# Shaping a nanobody against a PqqD family protein

How does a binder meet a surface that combines an exposed strand edge, hydrophobic side chains and acidic helical residues? The strand needs backbone partners, the hydrophobic groups need a close fit, and the carboxylates need compensation for any water they lose. Our target, a PqqD family protein from Oscillospiraceae, poses all three problems to a 116-residue nanobody. Every structure and outcome here comes from comparing computed models, and none is measured.

Target sequence: MKIKDGFLVKKIVDDYLVVPTGDNIVDFAVAVSLNESGAFLWEQLKSDRTKEDLVRALMAEYEAVDNATAEKDVVEFISLLKSHGFLSE

Starting nanobody: QVQLQESGGGLVQPGGSLRLSCAASGDISSFNVLGWYRQSPGKQRELVATIIGGVATIHVYSVKGRFTISRENAKNAWYLQMNSLKPEDTGVYYCHARDSYRRDSWGQGTQVTVSS

Here is the predicted structure of the unmutated complex.
């Protein structure tokens, strides 16, 4: 799974804002804010990744994150991206 | 299974502010999704804002910059701060939660009316 082209991530104070560009400006009905770990997962998804790849990457980057927490966050993050049409596949 | 109860709704003039609270009957620290939905007269229930785990927050564009969702695990509660309210924001606001087994819970709703 991979993020569609046409999005920028801009750091705004304490969060990262997903900004649609090009054709995506008119197609997307929601604004997404990411924290640091969410922005990390977004960056990983600029290339094709599996759920397991994302869990592994999150745990490798953040030592304090256990597998159960990483998996739950990754599952719901993927669900969000899929339900709002952010994934190309 | 948790029970959810909204509070903080009411009547407010355009440009005013309200803070909605959702109180859960149990521990929400393991919940992956906490959100707010609304149903305007003659329309279907729609997403307003949601928190996804420790990674993301979503707002519908019509409330972006005006509404802020936050959570307070120690009080088993989450909130919707609504600023710069418009008549279009009138509706019944429902809190929503999804646990780690992907089971959804809903509140009974609180009325928000924005009228001059």
């Amino acid at each position: 799974m991979k993020i569609k082209d046409g999005f920028l991530v801009k750091k705004i104070v304490d969060d990262y804002l997903v900004v649609p560009t090009g054709d995506n400006i008119v197609d997307f009905a929601v604004a997404v804010s990411l924290n640091e770990s969410g922005a990390f997962l977004w960056e990983q998804l600029k290339s094709d990744r599996t759920k397991e790849d994302l869990v592994r990457a999150l745990m490798a980057e953040y030592e304090a994150v256990d597998n159960a927490t990483a998996e739950k966050d990754v599952v719901e993050f993927i669900s969000l991206l899929k339900s709002h049409g952010f994934l190309s596949e | 299974q948790v029970q959810l109860q909204e509070s903080g709704g009411g009547l407010v003039q355009p440009g005013g502010s309200l803070r909605l609270s959702c109180a859960a009957s149990g521990d929400i620290s393991s919940f992956n999704v906490l959100g707010w939905y609304r149903q305007s007269p003659g329309k279907q229930r729609e997403l307003v804002a949601t928190i996804i785990g420790g990674v993301a927050t979503i707002h519908v564009y019509s409330v972006k910059g005006r509404f802020t969702i936050s959570r307070e695990n120690a009080k088993n509660a989450w909130y919707l701060q609504m600023n710069s309210l418009k008549p279009e924001d009138t509706g019944v606001y429902y809190c929503h939660a999804r646990d780690s087994y992907r089971r959804d819970s809903w509140g009974q709703g609180t009325q928000v009316t924005v009228s001059s």

Numbering runs sequentially along each chain, not by an antibody scheme. In the starting model, the binder's Val55, Thr57, His59 and Tyr61 pair through their backbones with target Asn35, Ser33, Ala31 and Ala29. Binder Arg98 and Arg102 form salt bridges with target Glu76. Each variant is compared with the parent sequence, meaning the best design so far.

## Val55Tyr

For Val55Tyr, the predicted result is a loss of binding relative to the parent sequence. This CDR2 valine touches target Gly38, Asp73 and Phe77. Tyrosine reaches further, to Ser37, Leu41 and Leu58, and hydrogen-bonds to Asp73, but gives up Phe77. That lost contact may outweigh the additions, and valine stays.

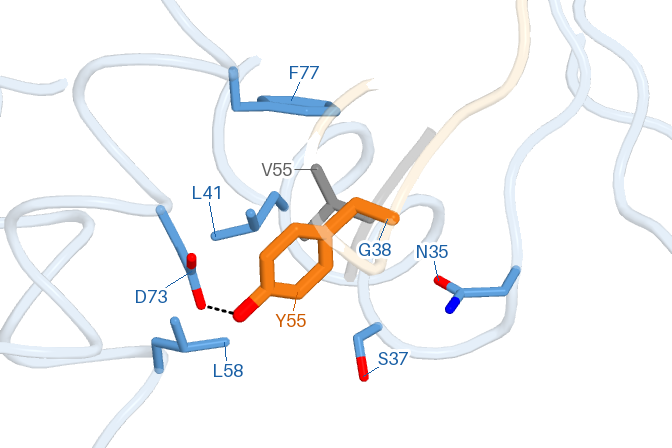
Val55Tyr near target Leu41, Asp73 and Phe77, with the old side chain gray, the new one orange and target residues blue. Dashes in these pictures mark polar contacts in a single prediction; the text counts only contacts that most of the models share.

## Arg102Asn

The Arg102Asn variant is predicted to engage the target less strongly than the parent sequence. In CDR3, arginine forms a salt bridge with target Glu76, which the short, neutral asparagine only grazes. Losing the charge pair is the likely cost.

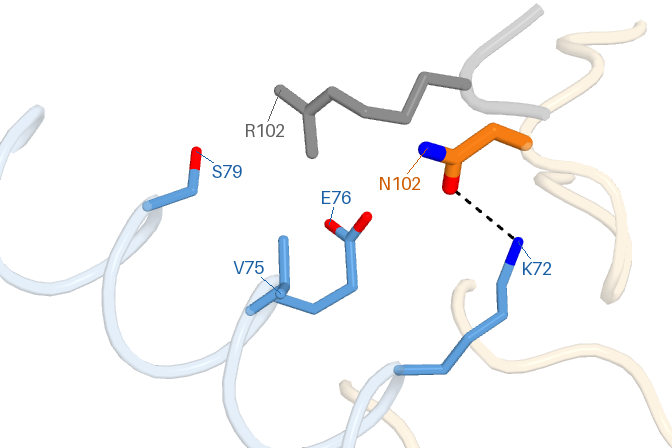
Arg102Asn beside target Val75, Glu76 and Ser79.

## Thr57Val/Ile58Trp

With Thr57Val/Ile58Trp, predicted affinity falls sharply. In the parent's CDR2, Thr57 pairs with the backbone of target Ser33, while Ile58 rests against target Val30 and Leu80. The variant cannot be placed reliably. Tryptophan may be too bulky here, but the two swaps cannot be judged separately.

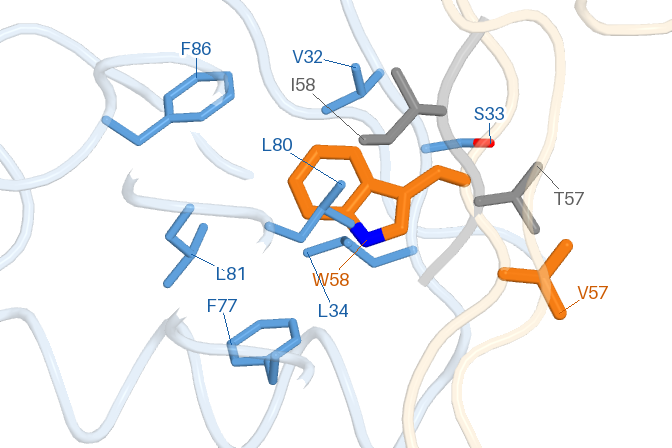
Thr57Val/Ile58Trp near target Val32, Ser33, Phe77 and Leu80.

## Ile52Tyr

Ile52Tyr yields a gain in modelled binding. The CDR2 isoleucine touches target Glu76 and Leu80. Tyrosine keeps Leu80, exchanges Glu76 for Ser79 and His84, and hydrogen-bonds to His84. The binder's Gly54 also gains a backbone hydrogen bond to Glu76. A ring with a polar tip plausibly suits this partly hydrophobic helix face, and the variant becomes the parent sequence.

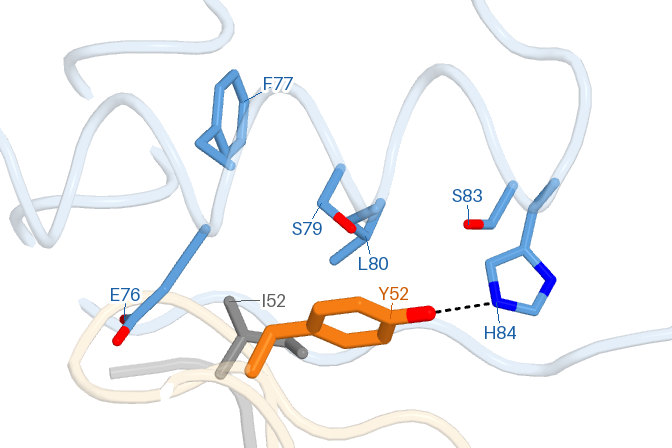
Ile52Tyr beside target Glu76, Ser79, Leu80 and His84.

## Tyr52Arg

The Tyr52Arg variant is expected to bind far less strongly than its parent. The ring that covered target Leu80 and bonded to His84 gives way to a flexible cation, and no dependable complex emerges. Position 52 probably needs hydrophobic surface, even with an acid nearby.

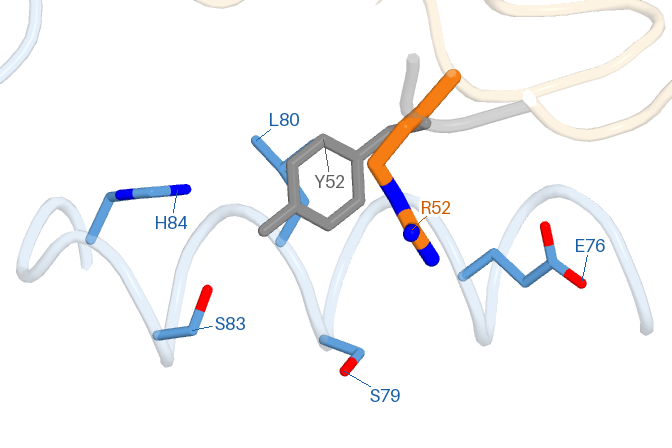
Tyr52Arg beside target Glu76, Leu80 and His84.

## Asn32Arg/Tyr52Ile/Val55Tyr/Ile58Val

As a result of Asn32Arg/Tyr52Ile/Val55Tyr/Ile58Val, predicted affinity increases, and all four swaps carry forward. In CDR1, Arg32 keeps asparagine's contact with target Glu76 and adds a salt bridge to Asp73. Ile52 returns to Glu76 and Leu80, giving up the His84 bond. The smaller Val58 retains target Val30, Val32 and Leu80 but releases His84.

Binder Tyr55 again reaches target Ser37, Leu41 and Leu58 and bonds to Asp73, this time keeping Phe77. Binder Arg98 and Arg102 regain their Glu76 bridges. No single swap can take the credit from this comparison, but notice that a swap that loses alone can belong to a winning combination.

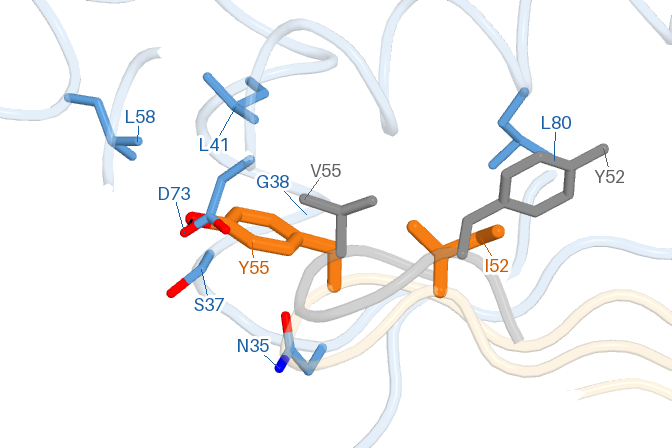
Val55Tyr and Tyr52Ile with target Leu41, Leu58, Asp73 and Leu80.

## Ser100Leu

For Ser100Leu, the prediction is a loss relative to the parent sequence. This CDR3 serine hardly meets target Lys72, whereas leucine lies against it. The added contact does not explain the loss, though a hydrophobic group may gain little beside a charged lysine.

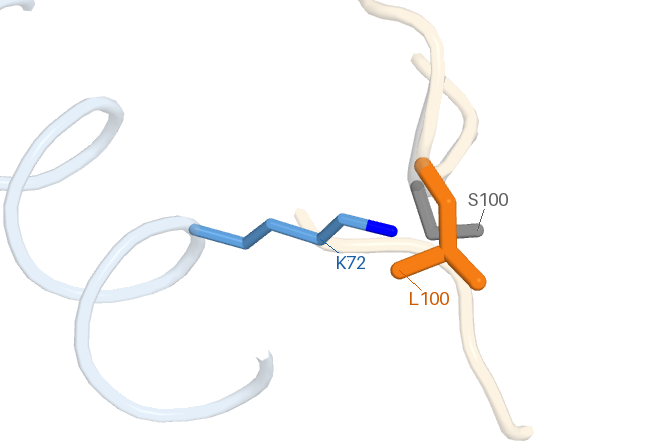
Ser100Leu beside target Lys72.

## Tyr55Leu

The Tyr55Leu variant engages the target less strongly in the model. Leucine keeps the backbone pairing with target Asn35 and most of the packing, including Phe77. It loses target Leu58 and the hydrogen bond to Asp73, suggesting that tyrosine's length and hydroxyl are useful in this parent.

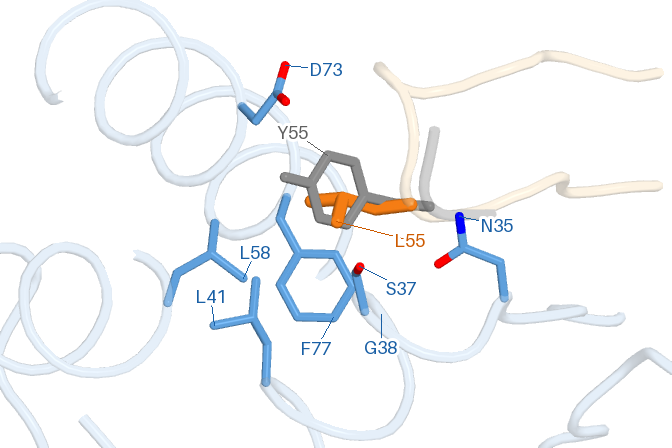
Tyr55Leu among target Leu41, Leu58, Asp73 and Phe77.

## Ile52Val/Tyr55Ile

Ile52Val/Tyr55Ile lowers predicted affinity greatly. Val52 still touches target Glu76 and Leu80, but Ile55 loses target Ser37, Leu41, Leu58 and the Asp73 hydrogen bond. Binder Arg102 also drops a hydrogen bond to target Ser79. The contacts point toward position 55, although Val52 may contribute.

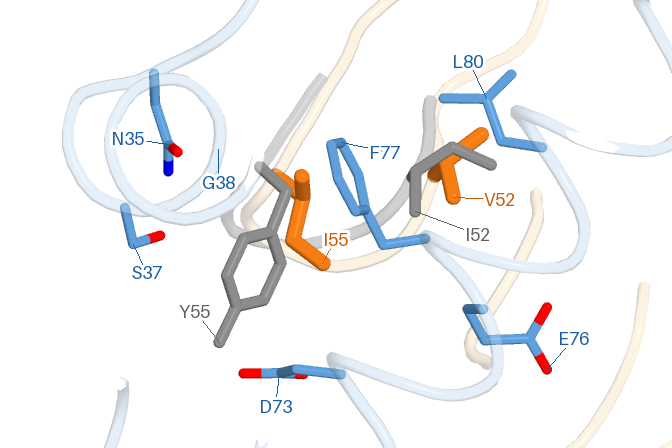
Ile52Val/Tyr55Ile near target Asp73, Glu76, Phe77 and Leu80.

## Arg32Asn

Arg32Asn gives a large loss in computed binding. Asparagine still touches target Glu76 but forms no salt bridge with Asp73, and binder Arg102 loses contact with target Val75. This reversal isolates one of the four combined swaps: Arg32 matters in this parent, probably by compensating the charge of Asp73.

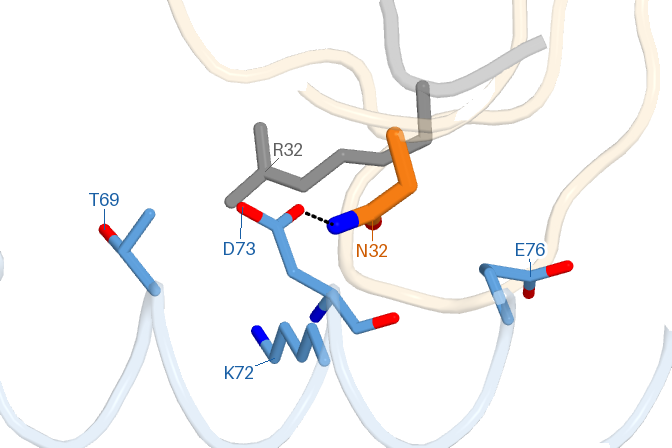
Arg32Asn beside target Lys72, Asp73 and Glu76.

## Tyr55Asp

The Tyr55Asp variant is predicted to engage the target far less strongly, and its placement is uncertain. Tyrosine covers target Leu41 and Phe77 and bonds to Asp73. Aspartate would put a charge among hydrophobic groups and next to another carboxylate, both likely penalties.

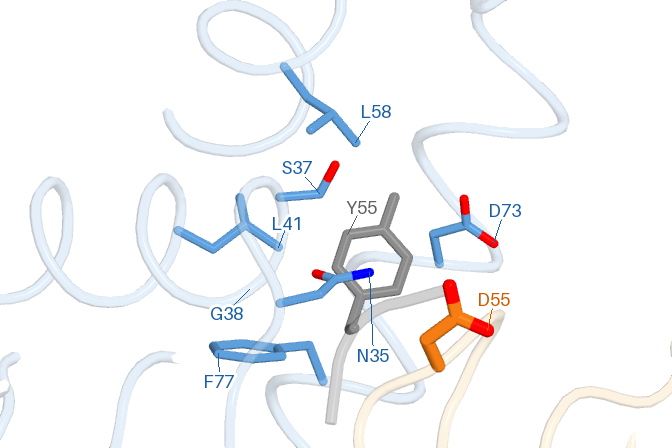
Tyr55Asp laid onto the parent's pose, near target Leu41, Asp73 and Phe77.

## Arg102Lys

As a result of Arg102Lys, expected affinity drops steeply. Arginine touches target Val75, bridges to Glu76 and hydrogen-bonds to Ser79, while the lysine variant finds no trustworthy arrangement. Charge alone appears insufficient. Arginine's broad guanidinium group can serve several partners more readily than lysine's single amine.

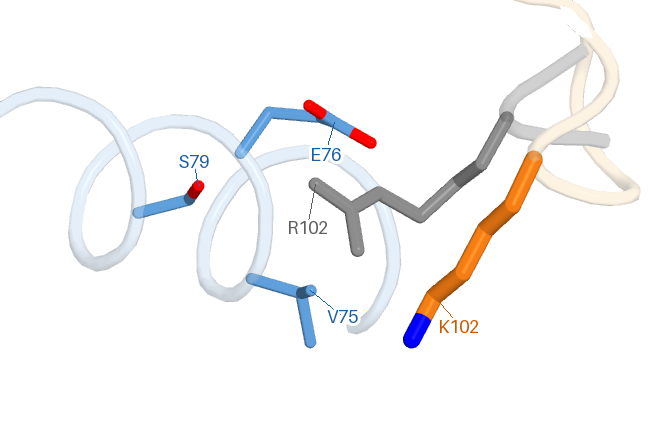
Arg102Lys beside target Val75, Glu76 and Ser79.

## Tyr55Glu/Arg102Ser

For Tyr55Glu/Arg102Ser, the predicted result is a large loss, with no reliable model of the complex. Glutamate replaces a hydrogen-bond donor to target Asp73 with a like charge, and serine removes a cation from target Glu76. Either swap could be responsible.

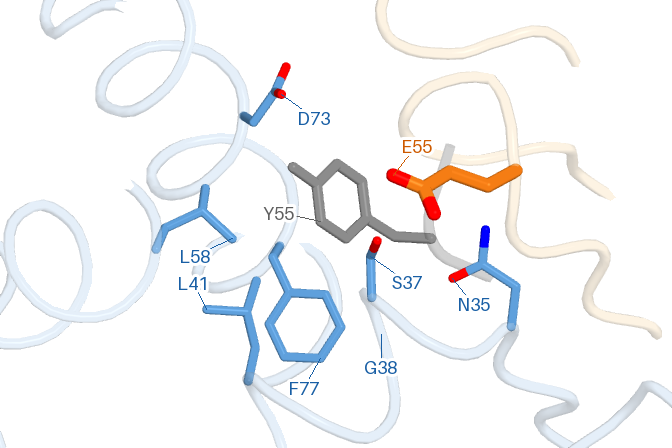
Tyr55Glu laid onto the parent's pose, near target Leu41, Asp73 and Phe77.

## Val58Met

The Val58Met variant is modelled as binding far less strongly than its parent. Methionine keeps valine's contacts with target Val30, Val32 and Leu80 and adds His84. Meanwhile, binder Arg32 comes close to the like charge of target Lys72. The longer side chain may nudge the interface, but the contacts do not clearly account for so large a loss.

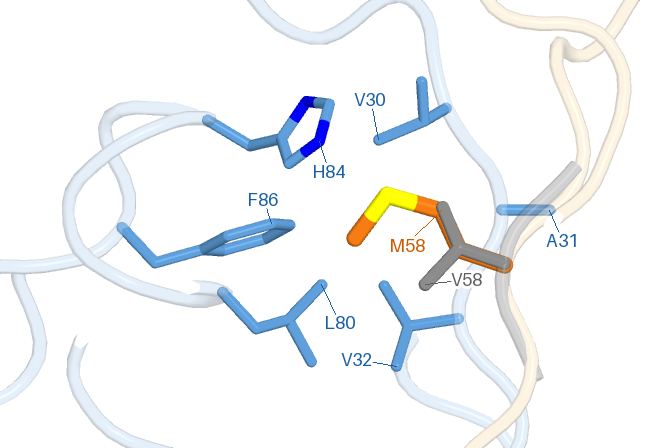
Val58Met among target Val30, Val32, Leu80 and His84.

## Arg102Ile

With Arg102Ile, predicted affinity decreases greatly, and the model cannot settle on a binding position. Isoleucine might cover target Val75, but its side chain can replace neither the Glu76 salt bridge nor the Ser79 hydrogen bond. Those polar interactions again seem to be what this position supplies.

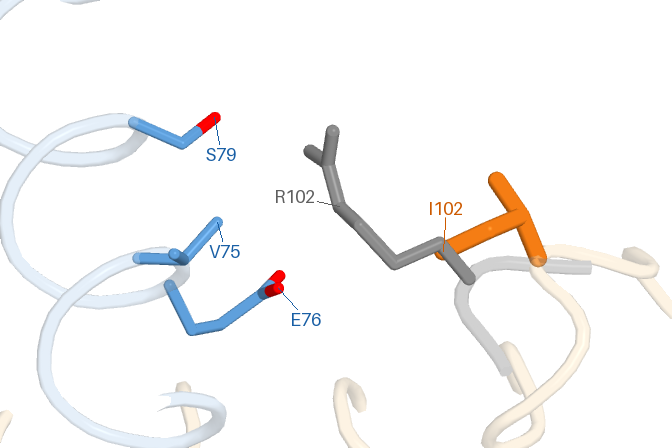
Arg102Ile beside target Val75, Glu76 and Ser79.

## Ile52Tyr/Gly53Val

Ile52Tyr/Gly53Val produces a gain in predicted binding and becomes the parent sequence. Where isoleucine touched target Glu76 and Leu80, Tyr52 touches only Leu80, without its earlier His84 bond. Binder Val58 now reaches His84. Neither glycine nor valine at position 53 makes a steady target contact, so the contacts explain little. Valine might restrict the CDR2 loop, but its effect cannot be separated from tyrosine's.

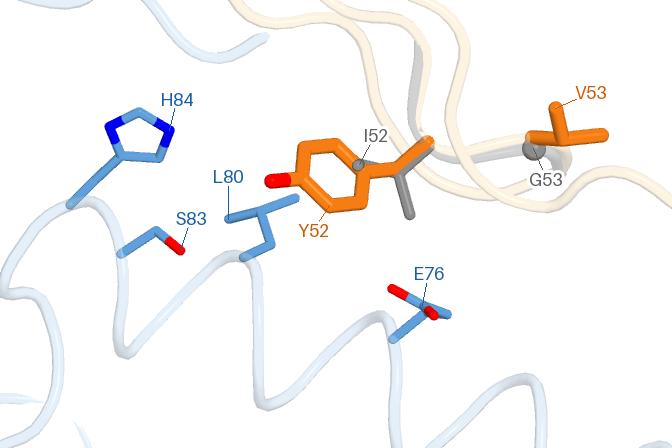
Ile52Tyr/Gly53Val near target Glu76, Leu80 and His84.

## Tyr55Leu/Arg102Tyr

The Tyr55Leu/Arg102Tyr variant is expected to engage the target less strongly, so the parent sequence stands. Tyr102 replaces the salt bridge to target Glu76 with a hydrogen bond and loses Val75. The binder shifts, moving position 55 from target Gly38, Leu41 and Phe77 toward Leu58 and Tyr62. Binder Thr57 changes backbone partner from target Ser33 to Asn35. The altered strand pairing and lost charge pair may both cost more than new bonds, such as binder Tyr52 to target His84, repay.

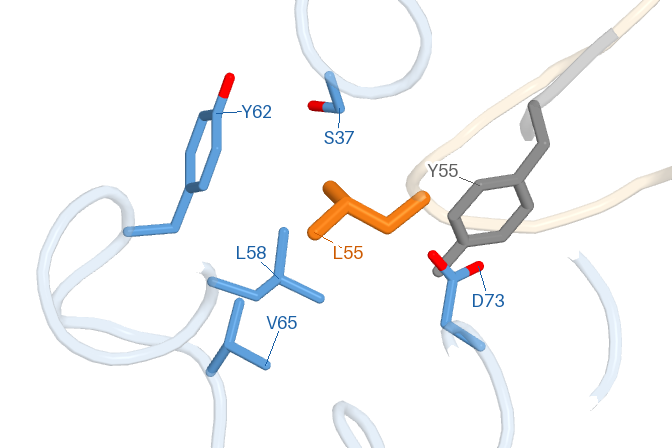
Tyr55Leu with the old binder laid onto the new pose, near target Ser37, Leu58, Tyr62 and Asp73.

## What the predictions favor

The best design carries Asn32Arg/Ile52Tyr/Gly53Val/Val55Tyr/Ile58Val. It is predicted to bind far better than the start, with a confidently modelled interface.

Final nanobody: QVQLQESGGGLVQPGGSLRLSCAASGDISSFRVLGWYRQSPGKQRELVATIYVGYATVHVYSVKGRFTISRENAKNAWYLQMNSLKPEDTGVYYCHARDSYRRDSWGQGTQVTVSS

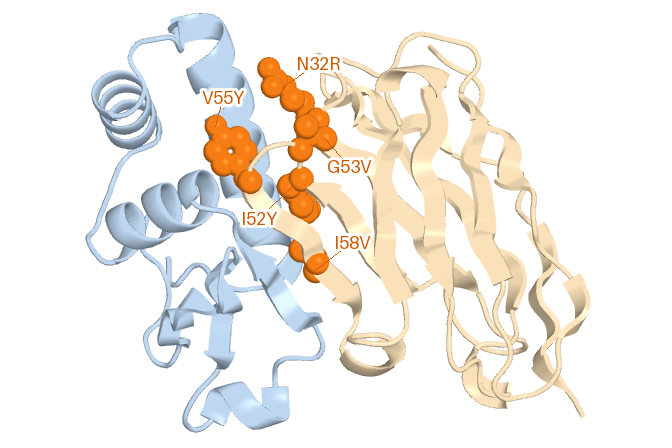
The final complex, with the target pale blue, the binder pale orange and side chains that differ from the start as orange spheres.

The predictions favor keeping binder positions 55, 57, 59 and 61 paired with the target backbone from Asn35 to Ala29. They also favor arginines facing the acidic helix, with Arg32 at target Asp73 and Arg98 and Arg102 at Glu76. Even lysine is a poor substitute at 102.

Once Arg32 and Val58 are present, position 55 does best with tyrosine, which covers target Leu41 and Phe77 while bonding to Asp73. Position 52 suits a substantial hydrophobic side chain over target Leu80, with tyrosine in the best design. Position 58 suits a compact, branched one against target Val30, Val32 and Leu80.

The models disfavor acids at 55, arginine at 52, longer or bulkier residues at 58, leucine at 100, and removing arginine from 32 or 102. Added contacts alone do not predict a better design, so judge each swap together with its neighbours.